Mutating an antibody against a DUF4440 domain-containing protein

The target is a DUF4440 domain-containing protein from Flavobacteriaceae. Its sequence: MKKTTILLLMAILSVSCKNKNGIHQEQKGDVVKITEEEALNLLHTWTNAYLAGDVNSLNEVLDNSWAYSGSADGKVSDKTTTIEEFSNADYTFHNISYDDLSTHIYGDIAIVRGKESMVIVGSSGEDTTKLRLRFTDVYQKIDGKIRAISTHSSPIID

The site combines an acidic helix, strands bearing hydrophobic side chains, and several largely polar loops. The binder is an antibody Fv with heavy (HC) and light (LC) chains.

Starting design: VH: QVQLVQSGAEVKKPGSSVKVSCKASGYKSTRIDTSWVRQAPGQGLEYLGYIDTVRGELNYNDKFKGRVTITADKSTSTAYMELSSLRSEDTAVYYCARYRFVAGIIISAVWGQGTMVTVSS VL: DVVMTQSPLSLPVTLGQPASISCRSSQSASYSNGILYFYWFQQRPGQSPRRLIYKVSDRDSGVPDRFSGSGSGTDFTLKISRVEAEDVGVYYCMQAFNNRLTFGQGTKLEIK

The predicted pose of the binder on its target:
């Protein structure tokens, strides 16, 4: 049985393709809040890491506690497994874009949702797969740094 | 660039065992995640099992319970499938394959060239 | 266990004519998240299988548009609008669910 290697698709691209949600819900409190702009910048950084195969960038995007769910086998994948797969991937990501983006702020937590479209070129260079995913990312600002702490996704059937 | 190279054809007697090897080359890591499938002459494809050395997973098709053993040697990037208590109906081409999944969808599949195993008296 | 049943198992076709292959799964290829883990593979004589169609209807790169896949739930169809000589081979439906691969019996397509 082949493992599901969903880890490389969890967060994707390009702030450039989104609806700008210029209004974020600020919560009252005495903690430093994450902003909508900061959350979308993390998504952009994550996307560029995937397009470039940039392991160092991905390592900075993901909190050590980050985990992914949405695999067909019901298993959860952690950061360590994701970095290993990403650094050793023999397939590449292309044409990553977003629509239906939304961001919800809850103090130091941001929830980002969207639809993600991508093209993946397989190991042989001949296999080309087009995927669309509905995703939910959770980002947290800790000690001035914003990292992803959780992701769930599922394929979109058109 | 990436490829899976299998051991050569074998002729075996009923009741004996066969061990087929599958060496990966052109990959960046020593991770072994290898599935085994066979095809009897004139028949369809039949899944045997798989191994993943990073996730610690080892699964077998229940049809072959007790007769198939799948192992791996990370130092040589080689997976092995051993089928014991051979019968004439085990005559088949045995394939190894390495799949990659994204979002539950197979996005890459690489197959070995196949190993013909003939079981005859 | 999932059982995939193909029909027909042998399909002689006149060059240039359409061909249709059916596949029925004993278990829905749709999961609770709406994913369709259904594929068609082509195995030409003397070669390893290759992916032809993924997600029921999406063609791999380089697959001619005369190939089309359709279906939902448990019933799926591969169609070739005009069979050409290079289409000779065995066609498998396949479901990959919970990391388990299940193949149909295969349909041998021949030019008569």
């Amino acid at each position: 049985m082949k493992k599901t290697t969903i880890l490389l698709l969890m967060a994707i691209l390009s702030v450039s393709c989104k609806n700008k949600n210029g209004i974020h819900q600020e919560q009252k409190g005495d903690v430093v809040k994450i902003t909508e702009e900061e959350a979308l910048n993390l998504l952009h950084t994550w996307t560029n890491a995937y397009l470039a195969g940039d392991v160092n960038s991905l390592n900075e995007v993901l909190d050590n506690s980050w985990a992914y769910s949405g695999s067909a086998d019901g298993k959860v994948s952690d950061k360590t497994t994701t970095i290993e797969e990403f650094s050793n991937a023999d397939y590449t990501f292309h044409n990553i874009s977003y629509d239906d983006l939304s961001t919800h702020i809850y103090g130091d937590i941001a929830i980002v949702r969207g639809k993600e479209s991508m093209v993946i070129v397989g190991s042989s260079g001949e296999d080309t797969t087009k995927l669309r995913l509905r995703f939910t990312d959770v980002y947290q600002k800790i000690d001035g740094k914003i990292r992803a702490i959780s992701t769930h996704s599922s394929p979109i059937i058109d | 660039q990436v490829q899976l190279v299998q051991s050569g054809a074998e002729v075996k007697k009923p009741g004996s065992s066969v061990k087929v090897s599958c060496k990966a080359s052109g990959y960046k890591s020593t991770r072994i995640d290898t599935s085994w499938v066979r095809q009897a002459p004139g028949q369809g494809l039949e899944y045997l099992g798989y191994i993943d050395t990073v996730r610690g997973e080892l699964n077998y098709n229940d049809k072959f319970k007790g007769r198939v053993t799948i192992t791996a040697d990370k130092s040589t990037s080689t997976a092995y499938m051993e089928l014991s208590s051979l019968r004439s109906e085990d005559t088949a081409v045995y394939y190894c394959a390495r799949y990659r999944f994204v979002a539950g969808i197979i996005i890459s599949a690489v197959w070995g060239q196949g190993t013909m195993v003939t079981v005859s008296s | 266990d999932v059982v995939m049943t193909q029909s027909p198992l042998s399909l002689p076709v006149t060059l240039g004519q359409p061909a249709s292959i059916s596949c029925r799964s004993s278990q829905s290829a749709s999961y609770s998240n709406g994913i369709l883990y259904f594929y068609w593979f082509q195995q030409r004589p003397g070669q390893s299988p290759r992916r032809l169609i993924y997600k029921v209807s999406d063609r791999d790169s380089g697959v001619p548009d005369r190939f089309s896949g359709s279906g939902s739930g448990t019933d799926f169809t591969l169609k070739i609008s005009r069979v050409e000589a290079e289409d000779v081979g065995v066609y498998y439906c396949m479901q990959a669910f919970n990391n388990r691969l299940t193949f149909g019996q295969g349909t041998k397509l021949e030019i008569k």

Numbering is sequential along each chain. Binder residues carry HC or LC, and unprefixed residues belong to the target. All structures and outcomes here come from computation, not from an assay. Each candidate is built on the best design so far and compared with it.

Candidate 1. Problem: Is HC R98S with HC I107K an upgrade over the starting design? Solution: No, it is a large predicted downgrade. HC Ile107 originally rests against Tyr91, Ile120 and Thr129, a patch likely to resist a buried charge, while HC Arg98 has no stable contact. The candidate cannot be placed reliably, so this explanation is tentative.

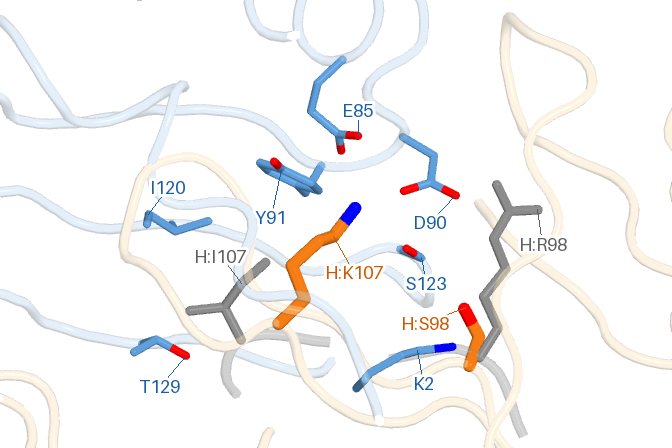
HC I107K and R98S, overlaid on the earlier pose near Tyr91, Ile120 and Thr129, with old side chains gray, new ones orange and target residues blue. Only one of the repeated predictions is pictured each time, with dashes for its possible hydrogen bonds; the discussion ignores those that don't recur across predictions.

Candidate 2. Problem: How do HC E57M and LC R100I affect predicted binding? Solution: The candidate probably matches the starting design. HC Met57 gives up a salt bridge to Lys75 but also removes a negative charge beside Asp73, and these effects may cancel. Neither residue at LC 100 steadily touches the target.

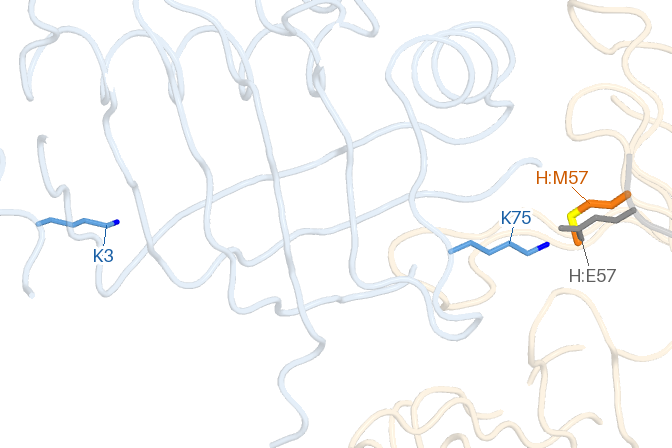
HC E57M with Lys3 and Lys75.

Candidate 3. Problem: Is the candidate with HC F101I, LC Y54Q and LC N99Y worse at binding? Solution: Yes, it is predicted to be worse. LC Tyr54 lies against Thr129 and hydrogen-bonds to the Lys130 backbone, whereas glutamine only grazes Thr129. HC Ser108 also loses its bonds to Ser123. New contacts from HC Ile101 and LC Tyr99 to the target's N-terminus apparently do not compensate.

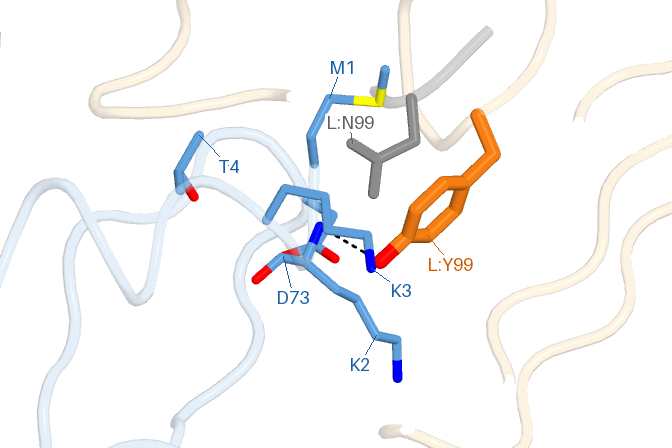
LC N99Y with Met1, Lys2 and Asp73.

Candidate 4. Problem: Are HC I107V, LC I35K and LC N98D an upgrade? Solution: Yes, they are a large predicted upgrade, and all three carry forward. The smaller HC Val107 still meets Tyr91, Ile120 and Thr129. LC Lys35 leaves Pro155, while LC Asp98 gains a salt bridge to Lys75 despite sitting near Asp73. HC Ser108 adds contacts with Asp90 and Tyr91. The fit may be closer, but no single mutation can take the credit.

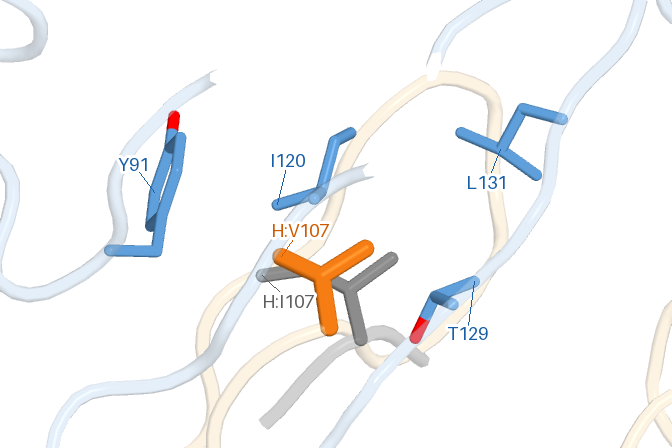
HC I107V with Tyr91, Ile120, Thr129 and Leu131.

Candidate 5. Problem: How do HC V102N, HC A109R and LC D60S affect predicted binding? Solution: The candidate probably falls far below the best design so far. No reliable pose emerges. HC Val102 previously nestles among Tyr91, Ile120 and Leu131, where polar asparagine plausibly fits poorly, though the other two mutations, both near Asp127, may contribute.

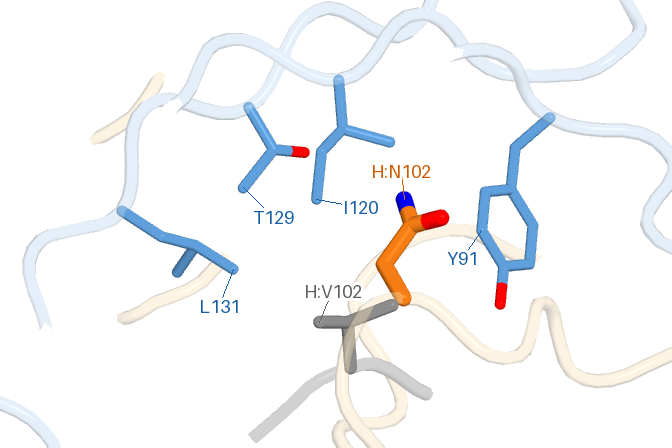
HC V102N, overlaid on the earlier pose, with Tyr91, Ile120 and Leu131.

Candidate 6. Problem: Do HC V54K, HC S108I and LC D60S make binding worse? Solution: Yes, modelled binding is worse, and the pose shifts. HC Lys54 turns a packing contact with Glu84 into a salt bridge. However, HC Ile108 loses hydrogen bonds to Asp90 and Ser123, and LC Ser60 loses one to the Thr128 backbone. These losses may outweigh the new charge pair.

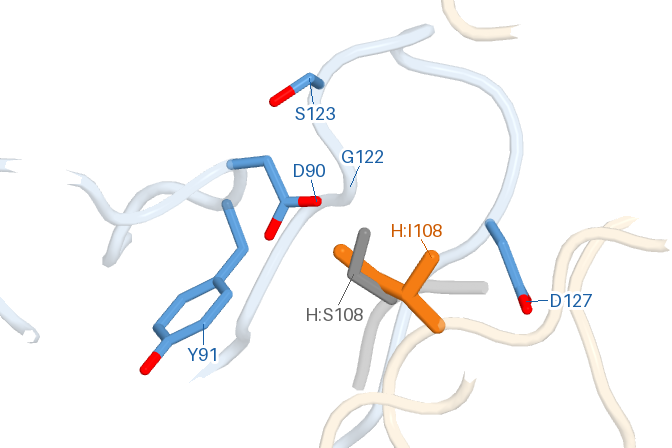
HC S108I with Asp90, Tyr91 and Ser123.

Candidate 7. Problem: Is HC S108I with LC Y31S an upgrade? Solution: No, it is a large computed downgrade. HC Ile108 again replaces hydrogen bonds with packing, and LC Ser31 loses the tyrosine's contact with Pro155. Two setbacks sharing HC S108I suggest that serine's hydroxyl matters, though neither isolates it.

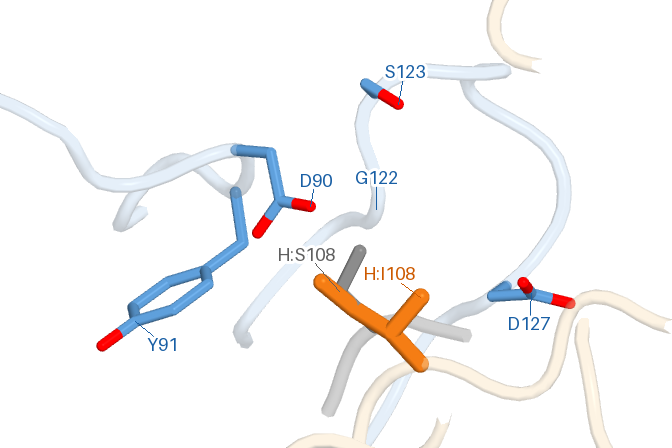
HC S108I with Asp90, Gly122 and Ser123.

Candidate 8. Problem: How do HC E57N and LC Y54F affect predicted binding? Solution: The candidate probably underperforms the best design so far. HC Asn57 holds Lys75 by a hydrogen bond instead of a salt bridge. LC Phe54 stays against Thr129 but, lacking a hydroxyl, loses the bond to the Lys130 backbone. Since candidate 2 tolerates losing HC Glu57, the hydroxyl is the likelier cause.

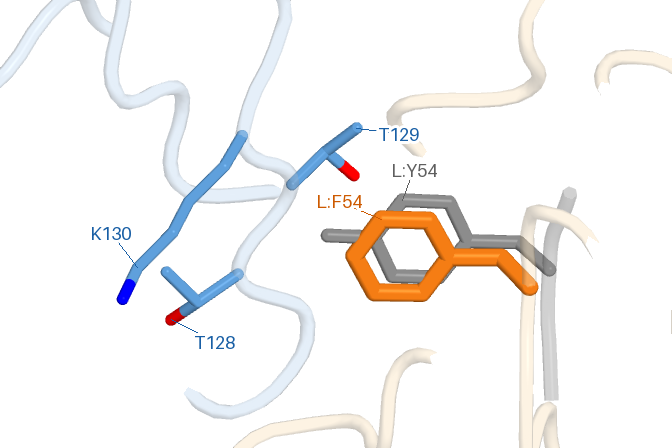
LC Y54F with Thr128, Thr129 and Lys130.

Candidate 9. Problem: Is the candidate with HC R100N, HC V107L and LC Y31R worse at binding? Solution: Yes, it is predicted to be far worse. Both HC positions keep their partners, while LC Arg31 loses Pro155. The pose shifts, separating HC Ser108 from Asp90 and Tyr91. Leucine's shape or the loss of HC Arg100 may reseat the loop.

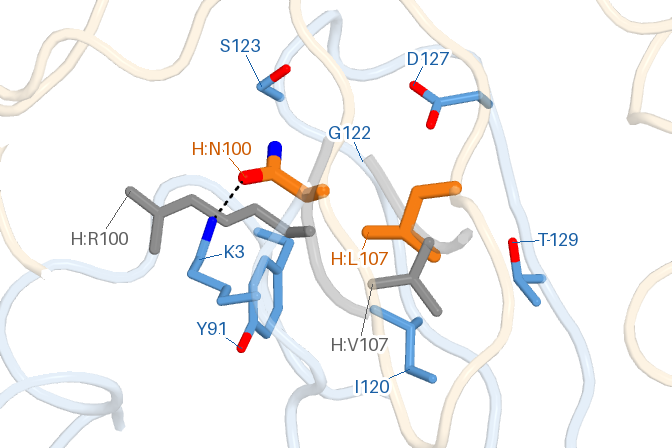
HC V107L and R100N with Tyr91, Ile120 and Thr129.

Candidate 10. Problem: Are LC Y31R and LC Y37T an upgrade? Solution: No, they are a predicted sideways move. The tyrosines' respective contacts with Pro155 and Ala72 disappear, so both seem dispensable. This points to the HC mutations as the trouble in candidate 9.

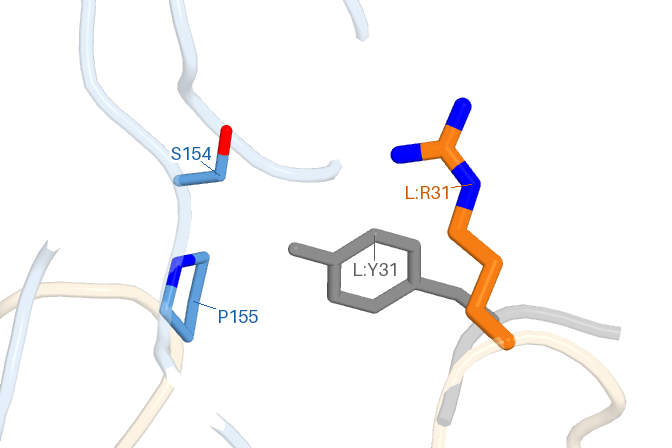
LC Y31R with Ser154 and Pro155.

Candidate 11. Problem: How do HC R55Y, LC D60S and LC D98N affect modelled binding? Solution: The candidate probably matches the best design so far. It loses salt bridges from HC 55 to Glu85 and from LC 98 to Lys75, but sheds negative charges near Asp73 and Asp127. In the shifted pose, HC Arg100 pairs with Asp90 and LC Arg51 with Asp127, perhaps restoring the balance.

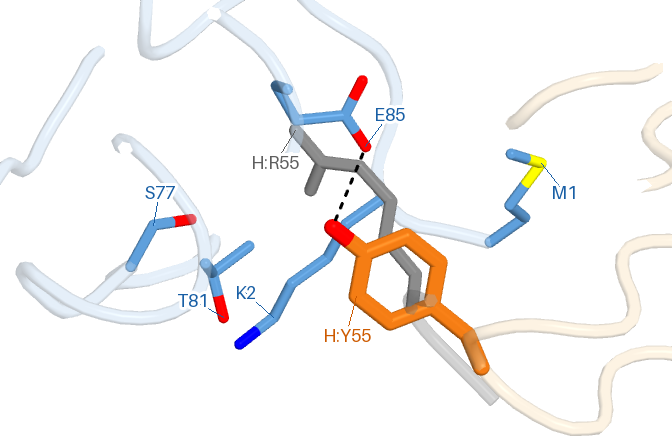
HC R55Y with Ser77, Thr81 and Glu85.

Candidate 12. Problem: Do HC R31D and HC I105V make binding worse? Solution: No, predicted binding is better, and both carry forward. HC Val105 keeps the contact with Leu131. HC Asp31 gives up a salt bridge to Glu85 and only brushes Asn88, so the mutated residues' own contacts do not explain the gain. It may come from HC Tyr27 and HC Arg100, which now engage Asn88.

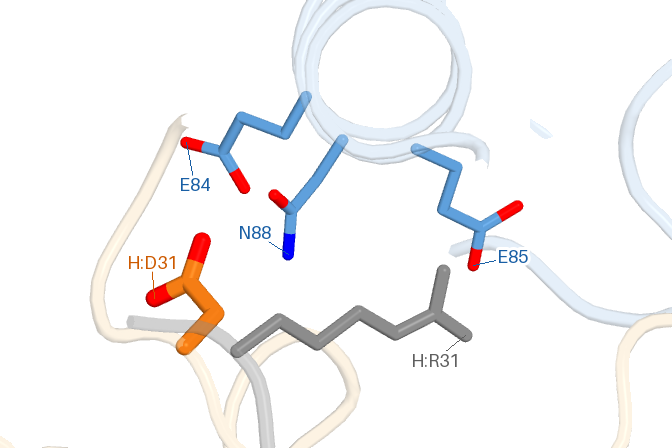
HC R31D with Glu84, Glu85 and Asn88.

Candidate 13. Problem: Is HC S108E with LC L36M an upgrade? Solution: No, it is a large predicted downgrade. LC Met36 preserves the contacts with Pro155 and Ile157. HC Glu108 still bonds to Ser123 but loses Asp90 and Tyr91. A longer, negative side chain probably suits this acidic neighbourhood poorly.

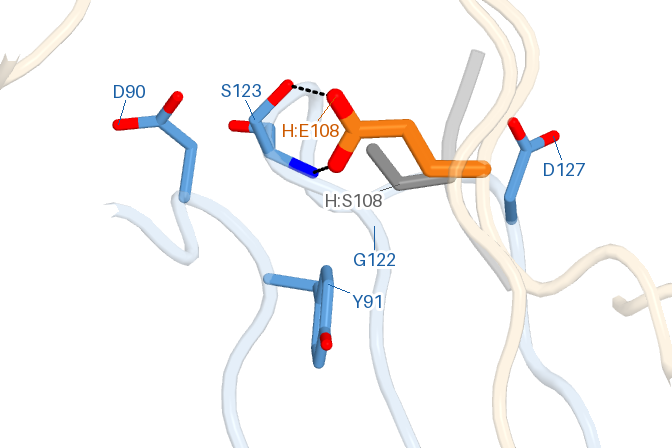
HC S108E with Asp90, Tyr91 and Ser123.

Candidate 14. Problem: How do HC R100E, HC F101L and LC S61R affect computed binding? Solution: The candidate probably underperforms the best design so far. HC Glu100 swaps a backbone bond at Asn88 for one at Asp90, bringing like charges together. LC Arg61 loses serine's hydrogen bonds to Glu126 and Thr128. Either could outweigh the new contact between HC Leu101 and Lys3.

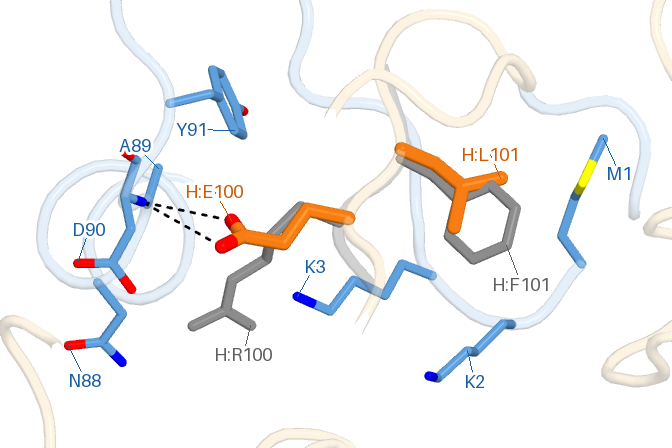
HC R100E and F101L with Lys3, Asn88, Asp90 and Tyr91.

Candidate 15. Problem: Is the candidate with HC D31S, HC V102I and HC A103L worse at binding? Solution: No, it is predicted to be about equivalent. HC Ser31 bonds to Glu84, HC Ile102 additionally reaches Phe93, and HC Leu103 adds Leu131 and Pro155. The hydrophobic patch seems to accept extra bulk here without rewarding it.

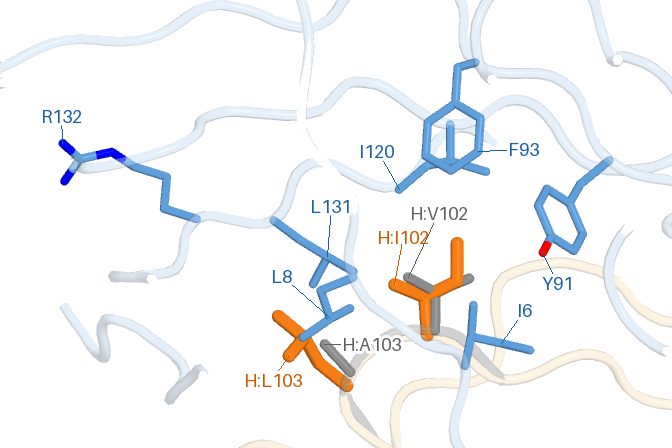
HC V102I and A103L with Tyr91, Phe93, Ile120 and Leu131.

Candidate 16. Problem: Are HC E57Q and HC R100H an upgrade? Solution: No, they are a predicted downgrade. HC Gln57 loses the salt bridge to Lys75. HC His100 stays against Tyr91 but drops the bond to the Asn88 backbone, and HC Tyr27 and HC Lys28 also release Asn88. Given candidate 2, losing arginine is the likelier cause.

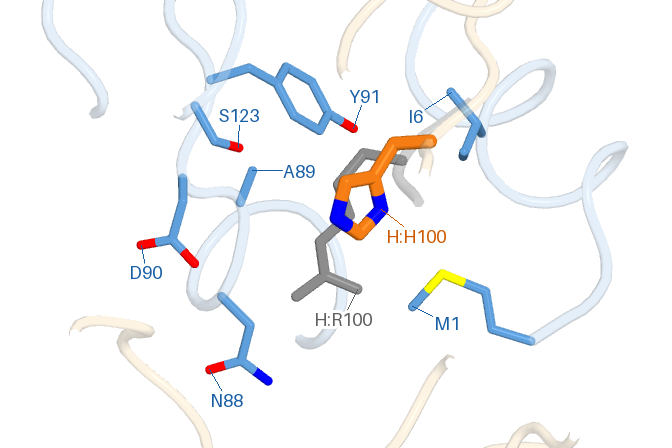
HC R100H with Asn88, Asp90 and Tyr91.

The best design overall is candidate 12, predicted to bind far better than the start. It carries HC R31D, I105V and I107V, plus LC I35K and N98D.

Final design: VH: QVQLVQSGAEVKKPGSSVKVSCKASGYKSTDIDTSWVRQAPGQGLEYLGYIDTVRGELNYNDKFKGRVTITADKSTSTAYMELSSLRSEDTAVYYCARYRFVAGVIVSAVWGQGTMVTVSS VL: DVVMTQSPLSLPVTLGQPASISCRSSQSASYSNGKLYFYWFQQRPGQSPRRLIYKVSDRDSGVPDRFSGSGSGTDFTLKISRVEAEDVGVYYCMQAFDNRLTFGQGTKLEIK

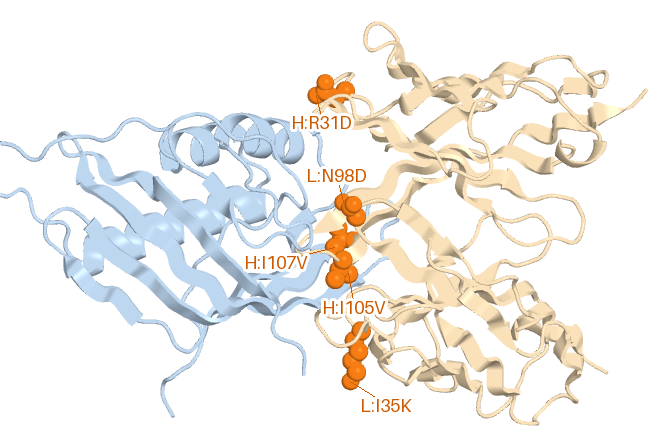
The final complex, with the target pale blue, the binder pale orange and side chains that differ from the start as orange spheres.

The predictions favor compact hydrophobic side chains at HC 102, 103, 105 and 107, covering Tyr91, Ile120, Leu131 and Leu133, with some room for bulk at HC 102 and 103. Around this core they favor hydrogen bonds: HC Ser108 to Asp90 and Ser123, HC Arg100 and HC 27–29 to Asn88 or Asp90, LC Tyr54 to the Lys130 backbone, and LC Ser61 to Glu126 and Thr128. Outlying salt bridges and the tyrosines at LC 31 and 37 appear more negotiable.

They disfavor polar or charged residues in the core, bulky replacements for HC Ser108, replacing HC Arg100, and removing the LC Tyr54 hydroxyl. Because every candidate combines mutations, each of these preferences remains an inference.